Researcher: The target is a bacterial Sel1 repeat family protein. The site combines helical surfaces with the loops between them, and the binder is an antibody Fv.

Target sequence: MTRQDFNHLERTAKKLIGDGNVVDAIKIYLFMSDGDASLDAGYLGERLGICYEQLGDLHAAKYWYGRAVEENPEVRLEAAQAYERLSNVGIDHLV

Starting Fv: VH: QVQLVQSGAEVKKPGASVKVSCKASGYTSSLAVYNWMRQAPGQGLEWMGWISSLLLTTKYADKFQGRVTFTLDTSISTAYMELSRLRSDDTAVYYCARVNRDYKASAYWGQGTLVTVSS VL: DVVMTQSPLSLPVTLGQPASISCRSSQSVLDGNGNTYLHWYLQKPGQSPQLLIYKVSNRASGVPDRFSGSGSGTDFTLKISRVEAEDVGVYYCMQYLYSLYTFGQGTKLEIK

Here is the predicted structure of the unmutated complex.
């Protein structure tokens, strides 16, 4: 994917989130991540985490924040903070 | 301020292993990311990889994959680097460095550990 | 792999004069959200490396304002407006791209 194509898809996904259409933004971010095991050095994992958290799917959000930190813990500090904030998600479901 | 204190100099024979420790003071808990570098005599800095306290994930530079292992003991704030099957060109000063979260860069460096590999 | 090339490798400077060190990457080091993790380190004689500049142009705490960084894309520059005796050492640029770190070869700054 060219940098120009990446930037276009990113602007589209951010606009969709701003319009409340998080589901379609997720589809774009998943498309951008296809064939990139690094998730653009964890950036796309952070974006997917934000999207799923906005939907209230906290298990998916925690998963994607974790993937972002696994790929790039030095830079994805916001994803790491979010992952820690969600540390008790599974515990809450057992109560 | 974070301070990193590394273990003392080591002399090893080819084929042995070495384990270097890096003890941090000044933090109690949070995301800790350590980078390991080395510097052969008269040479530049070479990155070996990193370990993160969150999920205990690691990344190794390709050159060291299969010979190096990073571990972290969070209870004593100590990172470890173990390099196996040592050879003479592994003679170097080994550095640990810890990421400053505001800079998103390695800002705290240990004093270095000289590892000498000779027959 | 990204290759970082520093120029010059040896930099003799008269005390009080300016100095400039170039760092060129073999490919763009701009990440997907517009950040460039290009850092400058100084290793003084007998010491560990110390961070001078992070993310191209930001001075780390305690670094004198005579140090400045600039650049974009593949070309980056560290400048010292007025060299002092304590600035002697080896300067490294370092980049972070795709979870991989690459150092330049180093530039040895000396007072002539």

Modeller: All structures and binding changes here come from a model that evaluates predicted interfaces, not from measurement. Residues are numbered sequentially along each chain, rather than by an antibody scheme.

Researcher: In CDR-H2, VH Ser52 rests against target Pro73. What happens on changing serine 52 to arginine?

Modeller: Predicted affinity falls sharply, so the starting design remains the baseline. The mutant has no reliable pose, but a long, charged side chain probably cannot fit where serine meets the proline ring.

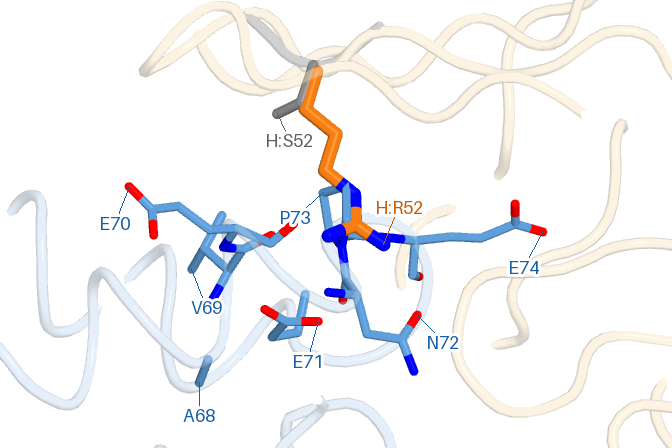
VH serine 52 to arginine, overlaid on the earlier pose near target Pro73, with the old side chain gray, the new one orange and target residues blue. Dashes in these pictures mark polar contacts in a single prediction; the text counts only contacts that most of the models share.

Researcher: VL Asp31, in CDR-L1, forms a salt bridge with target Arg76. What about aspartate 31 to glutamate?

Modeller: That is expected to reduce affinity. The new geometry is uncertain. Since the charge is preserved, the extra methylene may misplace the carboxylate relative to the arginine.

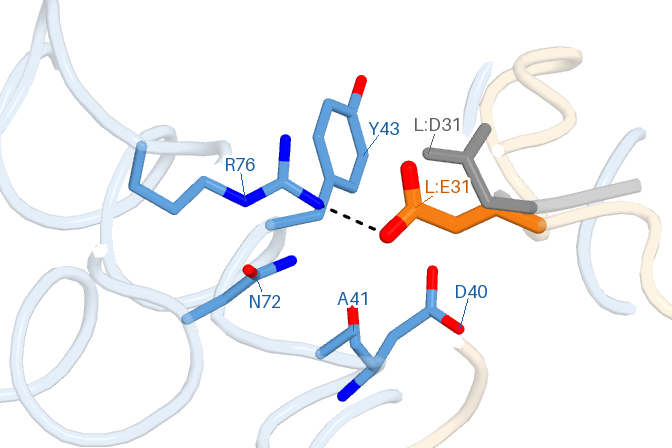
VL aspartate 31 to glutamate, with target Tyr43, Asn72 and Arg76.

Researcher: And at that same salt bridge, VL aspartate 31 to glutamine?

Modeller: It is computed to be strongly unfavorable, and no dependable structure emerges. Glutamine adds the same length and also removes the charge, which suggests that both reach and charge matter. Asp31 stays.

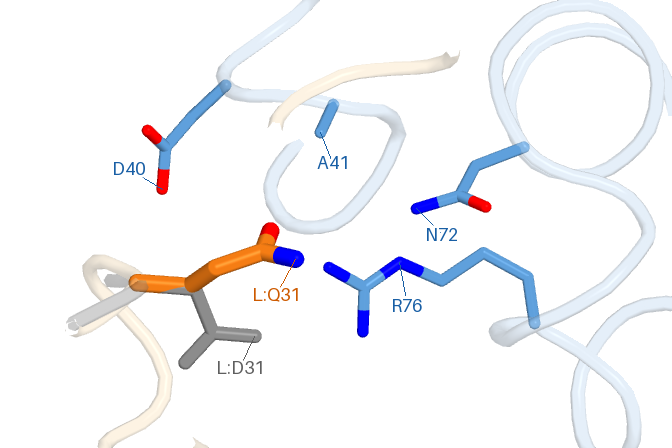
VL aspartate 31 to glutamine, overlaid on the earlier pose near target Asn72 and Arg76.

Researcher: Next door, VL Gly32 grazes target Arg3, Phe6, Glu10 and Asp40. How does glycine 32 to phenylalanine fare?

Modeller: Predicted affinity falls. The ring cannot be placed with confidence. It may crowd the target, or the loop may need the backbone freedom of glycine.

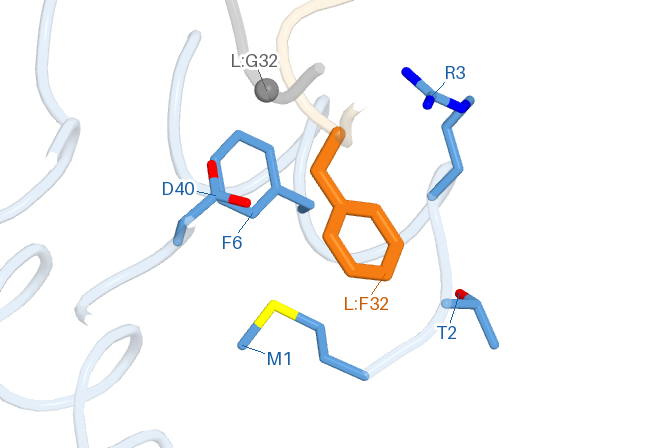
VL glycine 32 to phenylalanine, with target Arg3, Phe6 and Asp40.

Researcher: VH Thr57, in CDR-H2, lies against target Glu70. What does threonine 57 to arginine do?

Modeller: It is expected to reduce affinity greatly. With the pose unresolved, I can only infer that arginine's bulk costs more than any attraction to the glutamate repays.

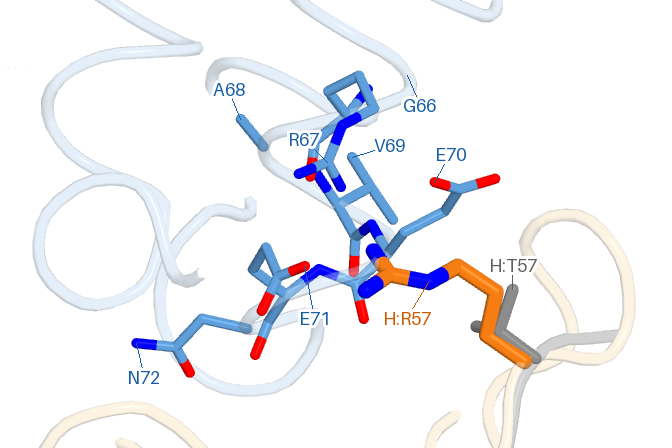
VH threonine 57 to arginine, overlaid on the earlier pose near target Arg67, Glu70 and Glu71.

Researcher: VL Tyr37, in CDR-L1, contacts target Val75. How about tyrosine 37 to leucine?

Modeller: Predicted affinity drops steeply, and the binding arrangement is unclear. Leucine is hydrophobic too, but probably lacks the reach and flat face with which tyrosine covers the valine.

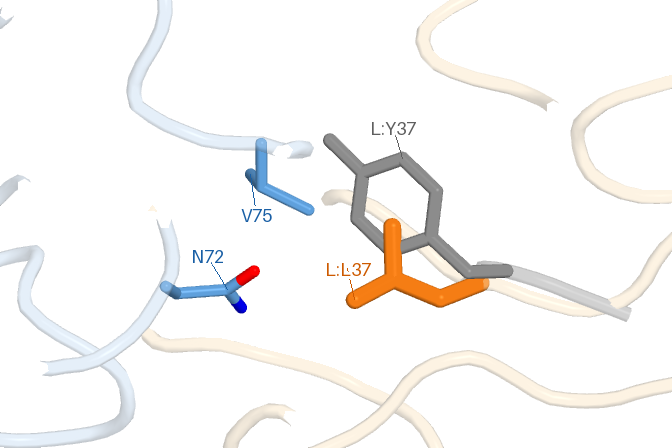
VL tyrosine 37 to leucine, with target Asn72 and Val75.

Researcher: In CDR-H3, VH Val99 sits against target Glu74. What comes of valine 99 to asparagine?

Modeller: Predicted affinity rises, and this mutant becomes the baseline. Asn99 still meets Glu74, which gains hydrogen bonds from the backbones of VH Ala105 and Ser106. The VL Tyr96 backbone also bonds to target Asn72, while VH Leu55 loses contact with target Glu70. An amide likely suits the carboxylate's surroundings better than a nonpolar branch, letting nearby backbone groups engage.

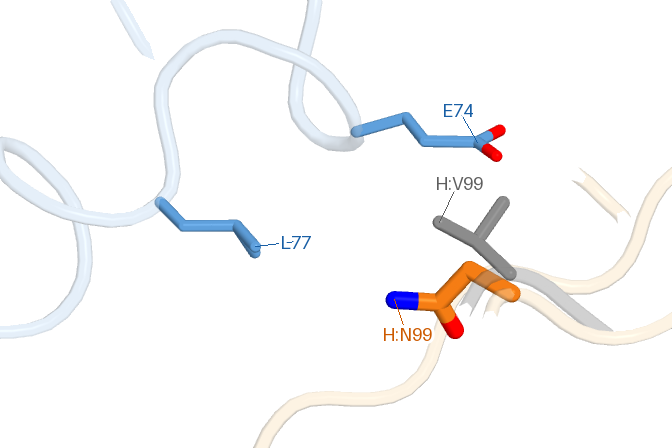
VH valine 99 to asparagine, with target Glu74 and Leu77.

Researcher: VH Trp50, in CDR-H2, presses on target Pro73. What is the result of tryptophan 50 to methionine?

Modeller: The mutation is computed to be highly unfavorable. There is no trustworthy pose to inspect, but proline rings pair well with aromatic faces, and flexible methionine is probably a poor substitute for the broad indole.

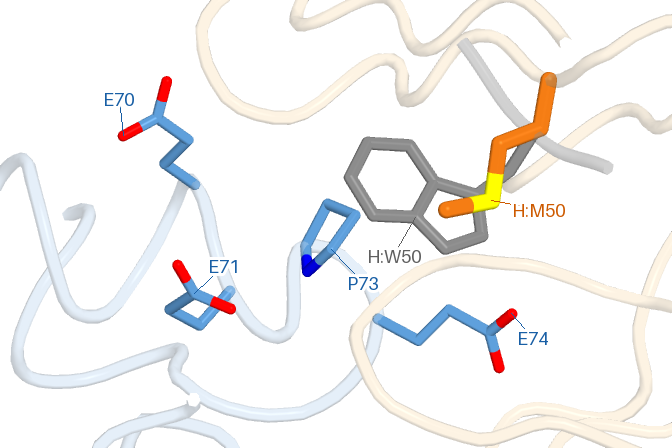
VH tryptophan 50 to methionine, with target Glu70 and Pro73.

Researcher: VH Arg101, in CDR-H3, leans on target Leu77. And arginine 101 to proline?

Modeller: This is expected to enhance affinity, so it joins Asn99 in the baseline. Proline only brushes Leu77. VH Leu31 gains contact with that leucine and leaves target Glu84, VH Lys104 comes off Leu77, and VH Asn35 loses its hydrogen bond to target Glu74. These contacts do not readily explain the gain. Proline may stiffen the loop, or it may help to remove a charge beside a hydrophobic residue.

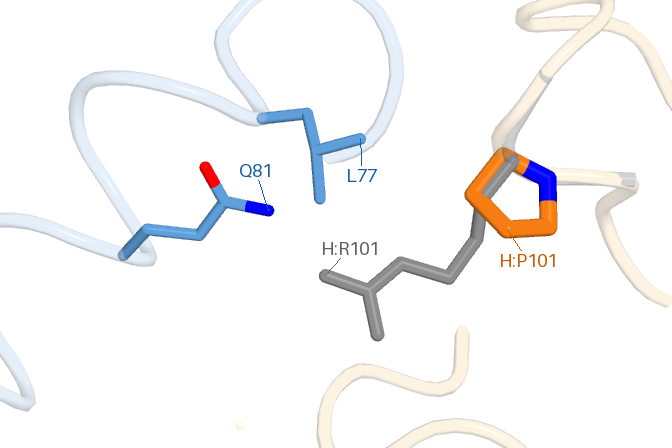
VH arginine 101 to proline, with target Leu77 and Gln81.

Researcher: Back at VL Tyr37, which covers target Val75, what about tyrosine 37 to aspartate?

Modeller: Predicted affinity falls a long way, with no well-defined pose. A short, charged group offers little to valine. Since leucine also fares badly, losing the aromatic ring is a plausible common cause.

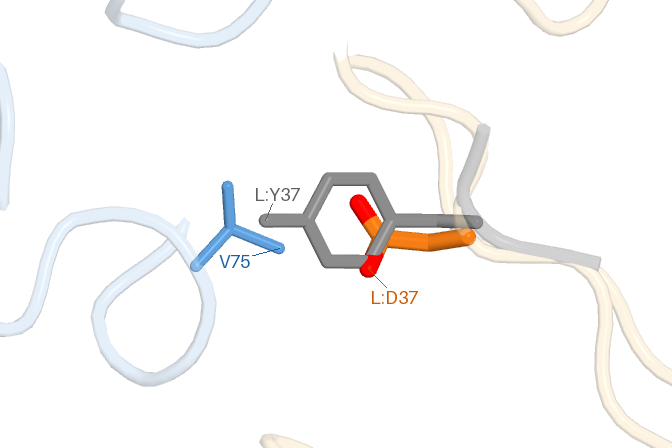
VL tyrosine 37 to aspartate, overlaid on the earlier pose near target Val75.

Researcher: VL Tyr98, in CDR-L3, touches target Ala41. How does tyrosine 98 to glutamate compare?

Modeller: A large reduction in affinity is expected. The new contacts are uncertain, but the mutation probably sacrifices ring packing and brings a negative charge close to target Asp40.

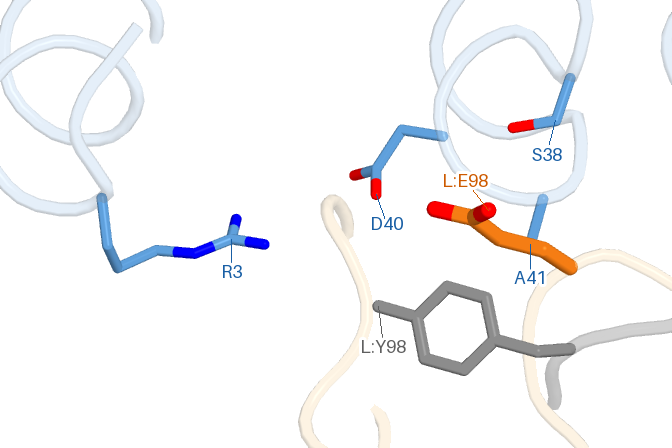
VL tyrosine 98 to glutamate, overlaid on the earlier pose near target Asp40 and Ala41.

Researcher: In CDR-L1, VL Asn33 contacts target Tyr43 and hydrogen bonds to Glu46. What if asparagine 33 to tyrosine is paired with VL tyrosine 98 to valine, at the Ala41 contact?

Modeller: Together they are computed to be unfavorable, and neither is kept. Tyr33 retains those interactions and adds packing against target Glu46 and Arg47, and the VH Ser106 backbone bonds to target Glu74. Val98, however, makes no consistent target contact. That loss may outweigh the additions, though the two effects cannot be separated.

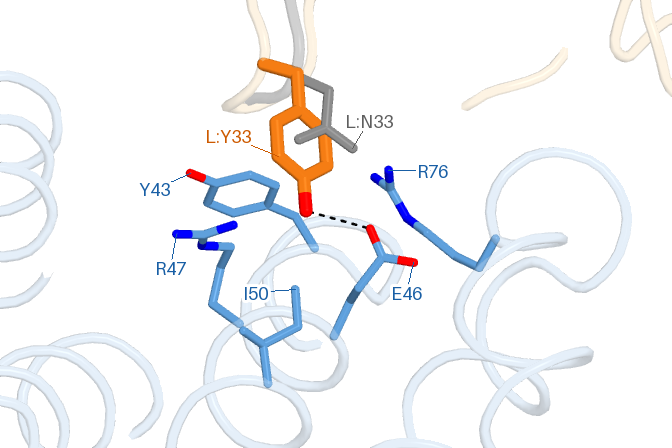
VL asparagine 33 to tyrosine, with target Tyr43, Glu46 and Arg47.

Researcher: VH Asn35, in CDR-H1, now only just reaches target Glu74. What follows from asparagine 35 to glutamine?

Modeller: Predicted affinity falls sharply. Gln35 does hydrogen bond to Glu74, as does VH Ser106, but VH Val33 loses contact with that glutamate, and the VL Tyr96 backbone loses its bond to target Asn72. The contacts alone do not explain so large a drop. The longer amide may disturb a tightly fitted pocket.

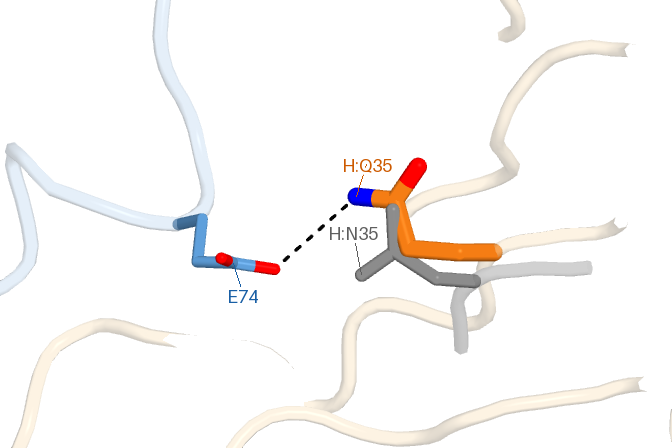
VH asparagine 35 to glutamine, with target Glu74.

Researcher: In CDR-L3, VL Tyr96 lies against and hydrogen bonds to target Glu74, and its backbone bonds to Asn72. VL Leu100 has no lasting target contact. What about tyrosine 96 to asparagine with leucine 100 to proline?

Modeller: The pair is computed to be favorable, and both enter the baseline. Asn96 keeps the hydrogen bonds without the ring's packing. VH Asn35 regains its bond to Glu74, VH Lys59 forms a salt bridge with target Glu71, and VH Pro101 settles onto target Leu77, while the VH Ala105 backbone releases Glu74. A smaller polar residue and a stiffer loop may seat the Fv better, but neither mutation can be credited alone.

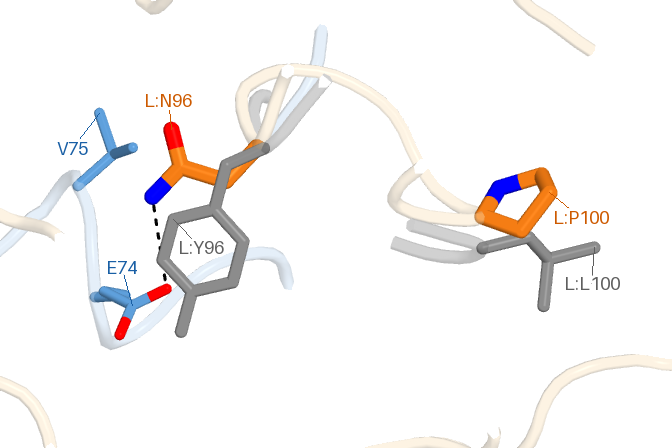
VL tyrosine 96 to asparagine and leucine 100 to proline, with target Glu74 and Val75.

Researcher: VH Ala105, in CDR-H3, makes glancing contact with target Glu74. How does alanine 105 to methionine do?

Modeller: Predicted affinity is essentially unchanged, so alanine stays. Methionine also just skims Glu74. The VH Ser106 backbone gains a bond to that glutamate, and VL Tyr101 loses packing against target Asn72. The added bulk seems to find little to engage.

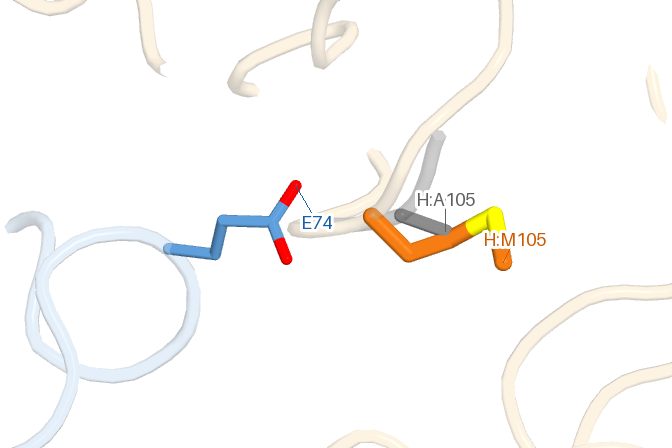
VH alanine 105 to methionine, with target Glu74.

Researcher: Which design ranks highest overall?

Modeller: The one combining VH valine 99 to asparagine and arginine 101 to proline with VL tyrosine 96 to asparagine and leucine 100 to proline. Its predicted affinity is far above that of the start, and its interface is modelled with confidence.

Final Fv: VH: QVQLVQSGAEVKKPGASVKVSCKASGYTSSLAVYNWMRQAPGQGLEWMGWISSLLLTTKYADKFQGRVTFTLDTSISTAYMELSRLRSDDTAVYYCARNNPDYKASAYWGQGTLVTVSS VL: DVVMTQSPLSLPVTLGQPASISCRSSQSVLDGNGNTYLHWYLQKPGQSPQLLIYKVSNRASGVPDRFSGSGSGTDFTLKISRVEAEDVGVYYCMQNLYSPYTFGQGTKLEIK

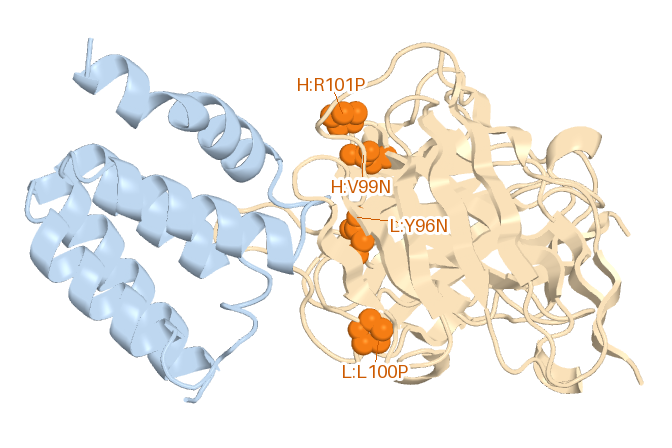
The whole final complex, with the target pale blue, the binder pale orange and side chains that differ from the start as orange spheres.

Researcher: So what does this target want from a binder?

Modeller: The predictions favor a close fit around the target loop from Asn72 to Arg76. Its Glu74 is best surrounded by compact amides, at VH Asn35 and Asn99 and possibly VL Asn96. Its nonpolar residues suit aromatic rings: VH Trp50 on Pro73, beside a small VH Ser52, and VL Tyr37 on Val75. Its Arg76 pairs best with the short acid of VL Asp31.

Around that core, the predictions favor VH Pro101 at target Leu77, VL Tyr98 at target Ala41, and glycine at VL position 32. In the final model, VH Leu31, Leu54 and Leu55 cover the adjoining helices, and VH Lys59 and Lys104 pair with target Glu71 and Glu78, though no mutant tests those positions.

The computed results argue against replacing the aromatics at VH 50, VL 37 and VL 98, lengthening VH Asn35 or VL Asp31, and putting arginine at VH 52 or 57. A new hydrogen bond or a nearby opposite charge does not by itself raise predicted affinity, probably because the side chain must also fit.